# Interface changes in a minibinder against a TetR-type protein

The target was an HTH tetR-type domain-containing protein from Pseudomonadota, or possibly one domain of it. Its site comprised a largely hydrophobic helical surface and an adjoining loop rich in charged residues.

Target sequence: MEIARGIISAKGLRSLKVRDVAEAAGCSIGSVYNEFGDFDGVILTVNRETVQALTARLRGVPAEDPVRQLYGLAETYLDFFAAHANLLRSLFEHRMEDDRPYPDDILQMVMDAFALMHPPLVRLLPDADDVKIALLSRTLFSAVHGIISLGLEERMVAVPSQMLRQQIEQFVDTHLRGLGILPVGAPLSR

Starting binder, 64 residues: MTKKERRKAHAIRELRKAAKKLVELRDKVSPSAQFMYRIFAQYEARENGVTKKEYRKIKREAKK

In silico complex, binder last:
Amino acid sequence: MEIARGIISAKGLRSLKVRDVAEAAGCSIGSVYNEFGDFDGVILTVNRETVQALTARLRGVPAEDPVRQLYGLAETYLDFFAAHANLLRSLFEHRMEDDRPYPDDILQMVMDAFALMHPPLVRLLPDADDVKIALLSRTLFSAVHGIISLGLEERMVAVPSQMLRQQIEQFVDTHLRGLGILPVGAPLSR
Amino acid sequence: MTKKERRKAHAIRELRKAAKKLVELRDKVSPSAQFMYRIFAQYEARENGVTKKEYRKIKREAKK
């Protein structure tokens, strides 16, 4: 498994071949399939580890102040994406063969990671219903992810990579002020 | 029809729409956008009683 993670981390998902994993591990291709089932199984195992690692870091963000928690979640995602871009891209790019659904554990793990935004938003918007909280979570994730992914790909119109942290903090701050959670004109909440 | 059966029928209709949209948007939107759409669509279907076999059949039908 560490070998497959290393290949994806260094060269991306498209470079992963079962034969290369077997050769580096010193075992047969049949032994790789016995351990993981099929090629999707190798990729899913790496992707489970990626989501677990991201989730563990997101859960480490202090939860005492919900505004600071939201900043911390965004910064943690940025730091993880910057350090592990190919592993995250593998998660996004992987498609199950034969239109098979994702295994229940991966599906739930991704949803649980996304749901880490819900408690701070519920605390900040106690009158919002579940539908509104879910929509806001998706909006914040989509905006932050878009800024990061464009910036790390160094696209011409993207935020320069050295400015990503500052601009993401400013975006979250401005959005919270627009929602009425933070007063207009006050300095960043810490 | 029971309330549970109505929710599942609605989820199947919504999954069919999502599956066709994913085919239309394939390679036209970012991998992360497609991933998020796939994950949310599958999760909602599962939570409303759509089986994995039904999910797979609907996904295959959308490719036609």
């Amino acid at each position: 498994m560490e070998i497959a993670r290393g290949i994806i981390s260094a060269k991306g998902l498209r470079s992963l071949k079962v034969r290369d994993v077997a050769e580096a591990a010193g075992c047969s291709i049949g032994s790789v399939y016995n351990e993981f089932g099929d090629f999707d199984g190798v990729i899913l195992t790496v992707n489970r580890e990626t989501v677990q690692a991201l989730t563990a870091r997101l859960r480490g963000v202090p939860a005492e102040d919900p505004v600071r928690q939201l900043y911390g979640l965004a910064e943690t995602y940025l730091d993880f994406f910057a350090a592990h871009a190919n592993l995250l891209r593998s998660l996004f790019e992987h498609r199950m063969e034969d239109d098979r659904p994702y295994p229940d554990d991966i599906l739930q793990m991704v949803m649980d990671a996304f749901a880490l935004m819900h408690p701070p938003l519920v605390r900040l918007l106690p009158d919002a219903d579940d539908v509104k909280i879910a929509l806001l979570s998706r909006t914040l994730f989509s905006a932050v992810h878009g800024i990061i992914s464009l910036g790390l790909e160094e696209r011409m119109v993207a935020v320069p990579s050295q400015m990503l942290r500052q601009q993401i903090e400013q975006f979250v701050d401005t959005h919270l002020r627009g929602l009425g959670i933070l007063p207009v004109g006050a300095p960043l909440s810490r | 029809m029971t309330k549970k059966e109505r929710r599942k029928a609605h989820a199947i209709r919504e999954l069919r729409k999502a599956a066709k949209k994913l085919v239309e948007l394939r390679d036209k939107v970012s991998p992360s956008a497609q991933f998020m759409y796939r994950i949310f669509a599958q999760y909602e279907a599962r939570e409303n009683g759509v089986t994995k076999k039904e999910y797979r059949k609907i996904k295959r039908e959308a490719k036609k």

All structures and outcomes described here were computed, and binding was never measured.

In the starting model, binder helix 2 lay across the hydrophobic surface, helix 3 followed the target loop from D98 to P101, and helix 1 reached target R95. Every residue numbered above 64 below belongs to the target, and all others to the binder. Each design was compared with its parent, the best design up to that point.

## The charged loop and its margins

Q34D, in helix 2, left predicted binding essentially unchanged. A hydrogen bond to target R95 became a salt bridge, but pairing the charges brought no evident advantage, and the starting design remained the parent.

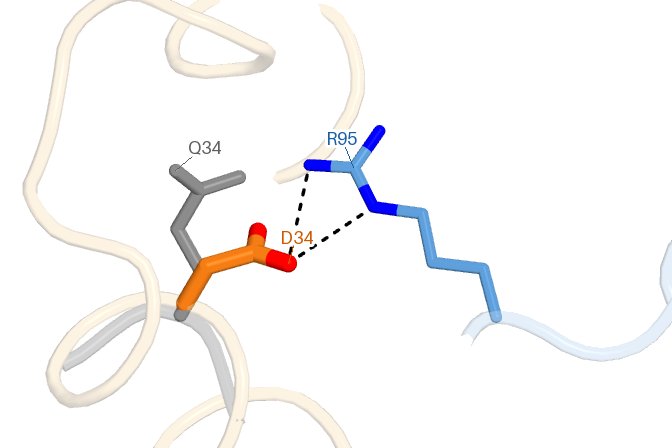
Q34D beside target R95, with the old side chain in gray, the new one in orange and the target in blue. Here and below, any dashes link polar atoms that lie close in one sampled model; the text goes by what most predictions agree on, which may be fewer bonds.

K59F, in helix 3, was predicted to strengthen binding. Phenylalanine rested against target D99, as lysine had, so the local contact did not explain the gain. Elsewhere, binder R38 traded hydrogen bonds to F92, H94 and Y102 for a salt bridge to D99 and packing against Y102, while the R26 backbone gained a hydrogen bond to R95. This rearrangement may have contributed, and K59F was carried forward.

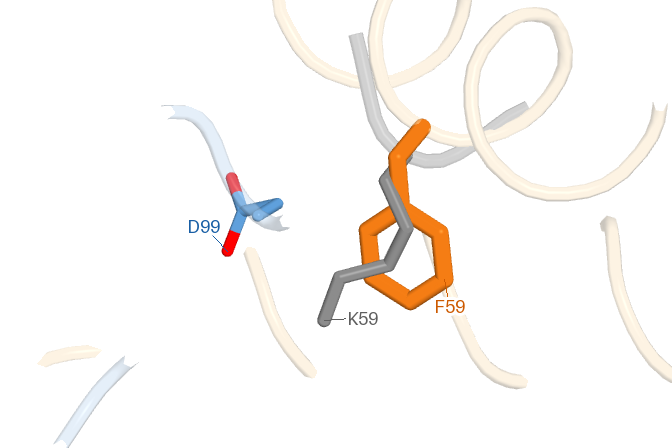
K59F beside target D99.

Q42L+K52R ranked far lower than the new parent. Binder Q42 had fitted among target P101, Y102 and L107 and hydrogen-bonded to the Y102 backbone, while K52 had met P101 and paired with D104. The variant could not be placed reliably. Leucine's inability to form that hydrogen bond was a plausible cause, although the changes were not separated.

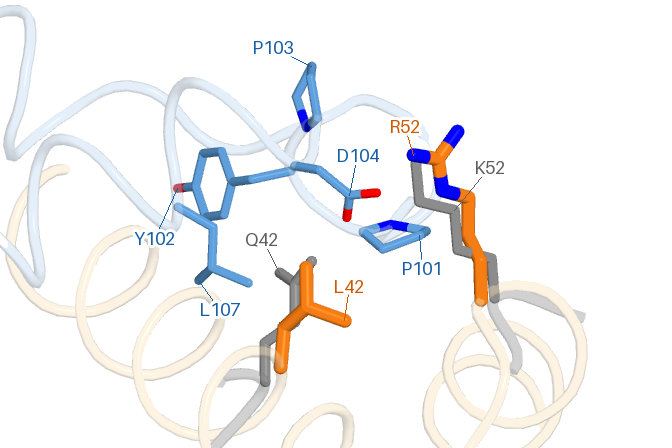
Q42L+K52R superposed on the parent's pose, with target P101, Y102, P103, D104 and L107.

## The start of helix 2 and the face of helix 3

S32T+F35E was predicted to destabilize the complex greatly. In the parent, F35 sat among target L91, F92, Y102 and V110, and S32 lay against F92 and hydrogen-bonded to H145. No dependable binding mode emerged. A carboxylate would probably be costly in such nonpolar surroundings, though the branched threonine may also have interfered.

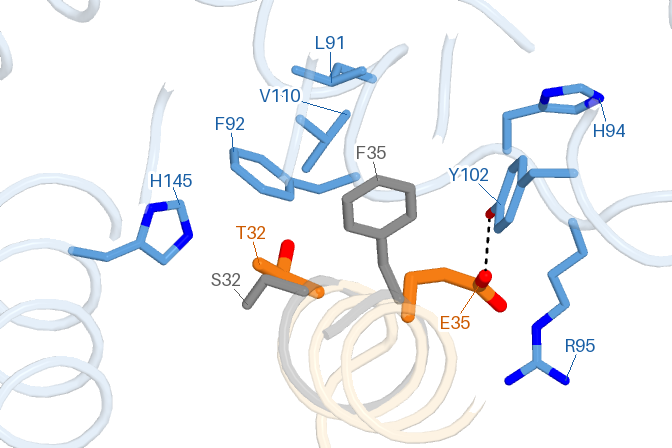
S32T+F35E with target L91, F92, H94, R95, Y102, V110 and H145.

With P31G+F59M, predicted binding was reduced. Proline's contacts with target F92 and E93 gave way to a hydrogen bond from the glycine backbone to R95, and binder R26 lost its hold on R95. Methionine stayed against D99, where R56 and R60 also gained contact. Glycine may have loosened the start of helix 2, but removal of the ring at 59 could equally have mattered.

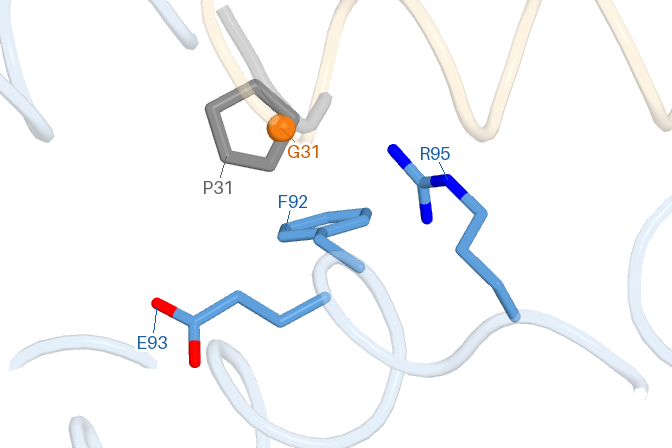
P31G with target F92, E93 and R95.

R26K+S32R ranked far below the parent. Binder R26 had contacted target R95, and the small S32 had fitted against F92 and H145; the variant's position was too uncertain to assign new contacts. Lysine preserved the charge at 26, so crowding by arginine at 32 seemed the likelier cause, without being isolated.

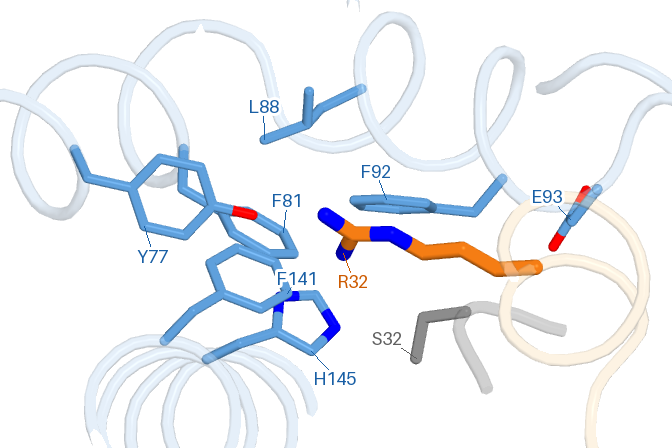
S32R superposed on the parent's pose, with target Y77, F81, L88, F92, E93, F141 and H145.

F59L was predicted to weaken binding. Leucine still touched target D99, and binder R56 gained a hydrogen bond to the D98 backbone, but the salt bridge from R38 to D99 disappeared. That bridge had arrived with phenylalanine, suggesting that the ring supported a loop arrangement that a smaller aliphatic group did not.

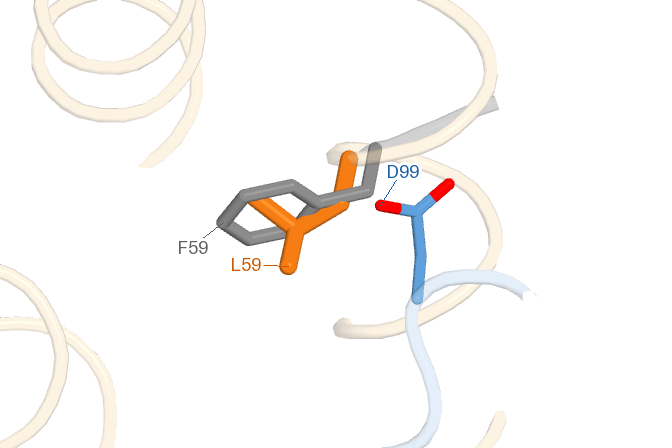
F59L beside target D99.

Y55I sharply reduced predicted binding. The tyrosine had lain against target P101, and without it the model found no reliable placement for the binder. Aromatic rings stack well against proline, and the shorter, β-branched isoleucine probably could not supply the same surface.

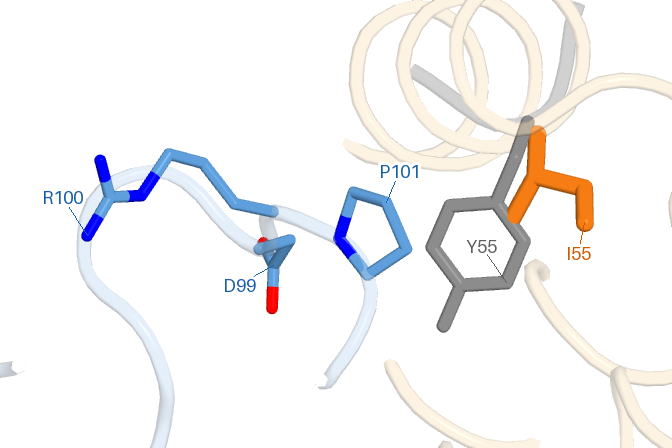
Y55I superposed on the parent's pose, with target D99, R100 and P101.

The design carrying R26L+P31L+S32K+F35W ranked much lower. The original residues had covered target R95, E93, H145 and the hydrophobic patch around F92, whereas the variant's orientation was unresolved. Enlarging positions 31, 32 and 35 together may have overfilled this end of the site, but no single change could be blamed.

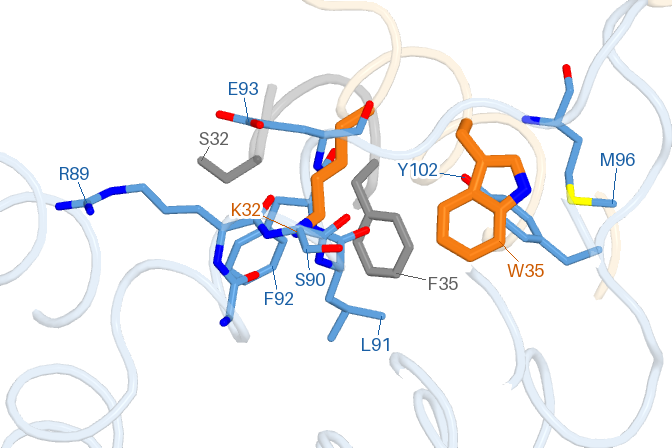
S32K+F35W superposed on the parent's pose, with target L88, R89, S90, L91, F92, E93, M96 and Y102.

## The charged rim and the hydrophobic center

D27Q+R38N+R46Y+R56K was predicted to weaken binding severely. Binder D27, R38 and R46 had formed salt bridges with target R95, D99 and D104, respectively, and R56 had leaned on R100 and P101. The new complex was not modelled with confidence. Neutralizing those salt-bridge partners probably removed much of the charge complementarity along the rim.

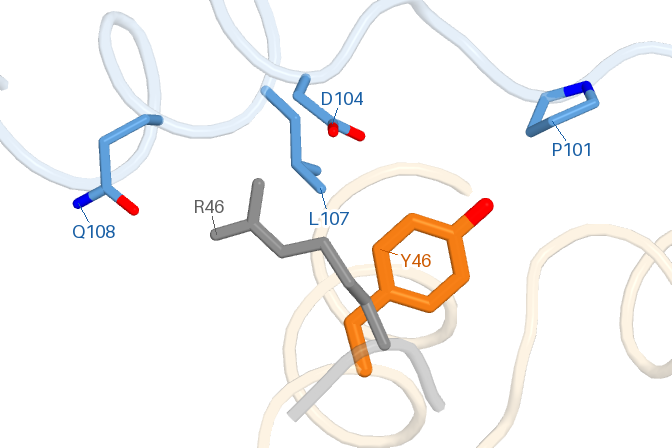
R46Y with target P101, D104, L107 and Q108.

Q34D+R56W ranked higher and became the parent. Tryptophan kept arginine's contacts with target R100 and P101, and also lay against D98 and hydrogen-bonded to its backbone. Binder K63 gained a salt bridge to D98, although R26 lost its backbone hydrogen bond and R38 its contact with Y102. Position 34 only grazed R95 before and after. Since Q34D alone had been neutral earlier, R56W was the more likely contributor.

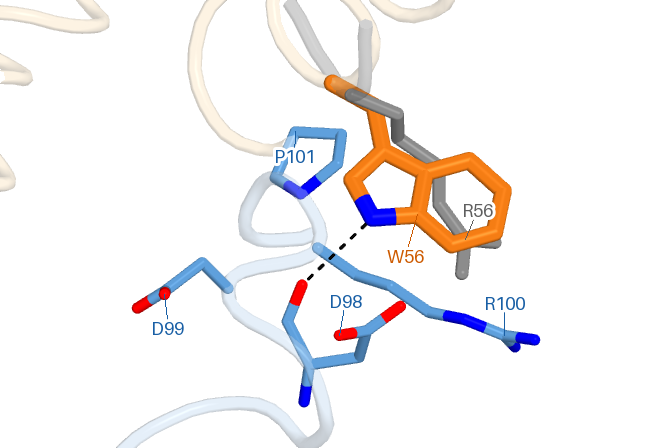
R56W with target D98, D99, R100 and P101.

For D34G+I39V+F40W+K52R, predicted binding was greatly reduced. Glycine lost the marginal contact with target R95, and valine retained Y102, L107 and M111 but no longer reached V110. W40 met M111, F114 and R138, as phenylalanine had, while R52 kept lysine's partners and added a hydrogen bond to the Y102 backbone. These modest differences did not explain so large a loss; glycine may have destabilized helix 2.

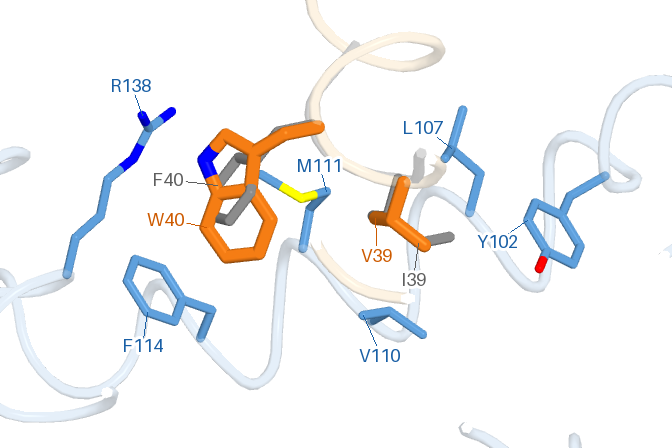
I39V+F40W with target Y102, L107, V110, M111, F114 and R138.

## The site from target F92 to D99

P31S+R38H+F59I+K63R was predicted to be strongly destabilizing to the complex. Binder R38, F59 and K63 had converged on target D99, with K63 also engaging D98, while P31 touched E93. The variant's contacts could not be assigned reliably. Losing both the arginine at 38 and the ring at 59 may have undone the grip on the acidic loop.

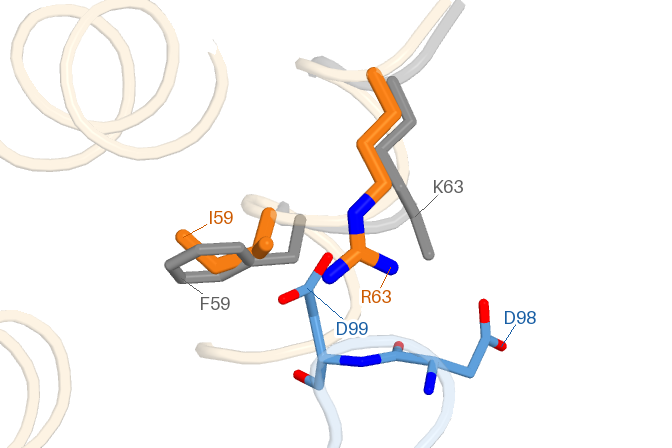
F59I+K63R superposed on the parent's pose, with target D98 and D99.

R26K+P31S+D34Y+F59M ranked far lower. In the parent, R26 had reached target R95 and D99, P31 had met E93, D34 had brushed R95 and F59 had covered D99. No well-defined arrangement replaced these contacts. Every design that replaced P31 or F59 had ranked lower, which made those changes suspects, though a bulky tyrosine at 34 could also have contributed.

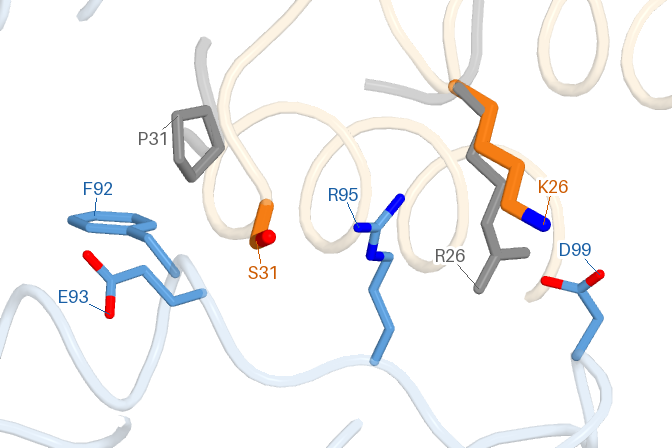
R26K+P31S superposed on the parent's pose, with target F92, E93, R95 and D99.

K63R ranked about level with the parent and was not retained. Arginine preserved the hydrogen bond to the target D98 backbone and the salt bridge to D99, but lay against D98 without pairing with its charge. Binder M36 gained contact with F114. Either basic side chain appeared to suit this acidic stretch.

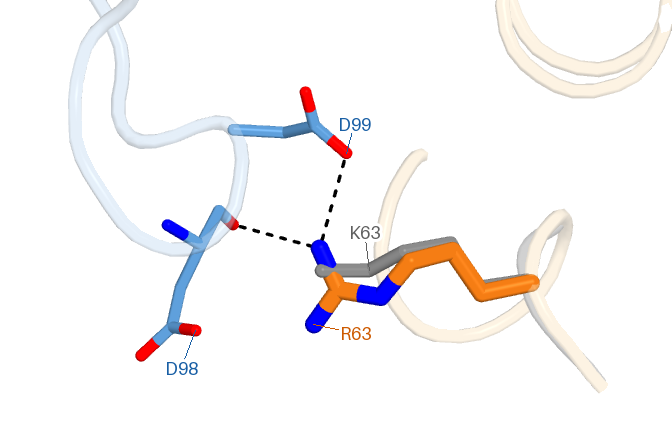
K63R with target D98 and D99.

F35T was predicted to weaken binding by a large margin. Threonine kept contact with target F92 and hydrogen-bonded to the F92 and H94 backbones, but gave up L91, Y102 and V110. Binder S32 also parted from H145, and R26 lost its salt bridge to D99. This single change suggested that new polar bonds could not make up for a ring filling the hydrophobic patch.

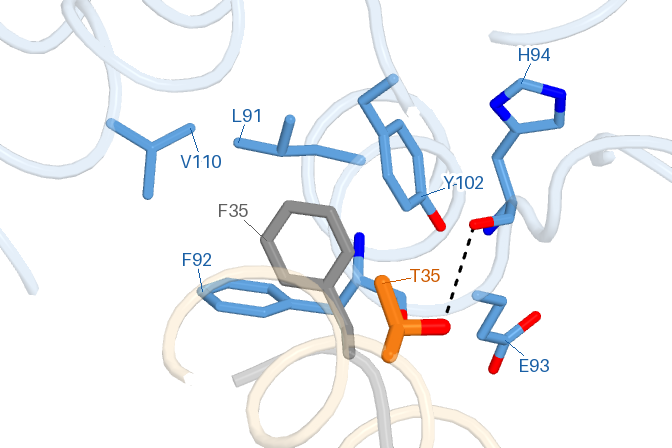
F35T with target L91, F92, E93, H94, Y102 and V110.

L22I+R26K+Y37A+K63R was predicted to stabilize the complex and was kept. Positions 22 and 37 had no persistent target contact before or after. K26 gave up the salt bridge to target D99, but avoided arginine's close approach to the like charge of R95 and hydrogen-bonded to that residue through its own backbone. R63 retained lysine's interactions and added packing against D98, while I39 lost V110. Relief of repulsion or changes within the binder's fold may have helped, but neither was isolated, and K63R alone had been neutral.

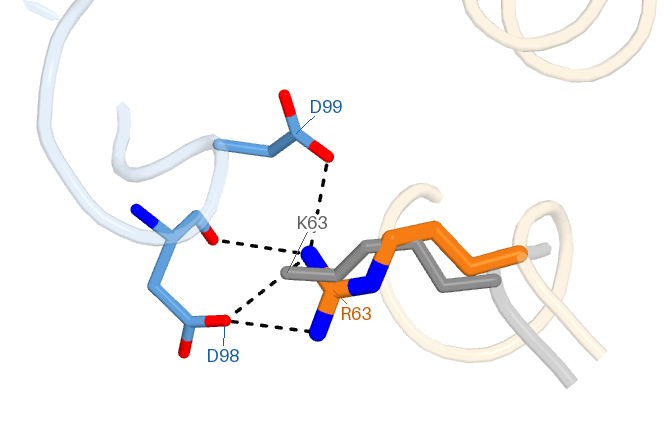
K63R beside target D98 and D99.

## The complete interface

The best design carried L22I+R26K+Q34D+Y37A+R56W+K59F+K63R. It ranked far higher than the starting binder, and its interface was predicted with confidence.

Final sequence: MTKKERRKAHAIRELRKAAKKIVELKDKVSPSADFMARIFAQYEARENGVTKKEYWKIFREARK

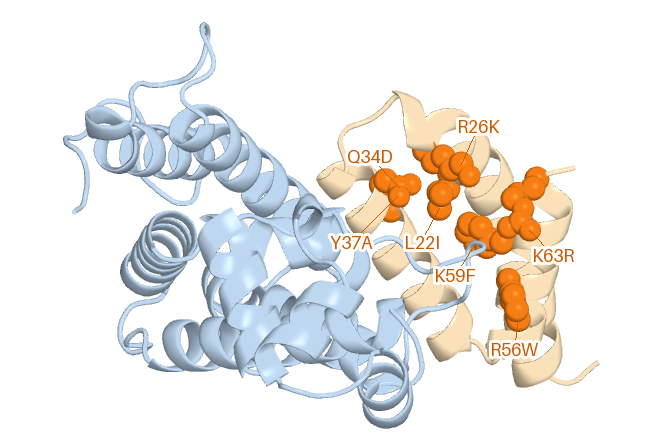
The whole final complex, with the target in pale blue, the binder in pale orange and side chains that differ from the start as orange spheres.

The predictions favored a hydrophobic face on binder helix 2, with F35 among target L91, F92, Y102 and V110, and M36, I39, F40 and Y43 covering the surface around L107, M111 and F114. Beside these lay P31, a small S32 bonded to H145, and Q42 bonded to the Y102 backbone. On helix 3, they favored aromatic side chains at 55, 56 and 59 along the target loop. Complementary charges completed the rim: basic residues at 38 and 63 faced the D98–D99 pair, those at 46 and 52 faced D104, and acidic residues at 27 and 34 faced R95, although glutamine had served about as well at 34.

The clearest changes to avoid were a small polar residue at 35 and aliphatic replacements for the rings at 55 and 59. Less certainly, because they were tested only in combinations, the predictions also disfavored long basic side chains at 32, replacement of P31 or Q42, and neutralization of the rim's salt bridges.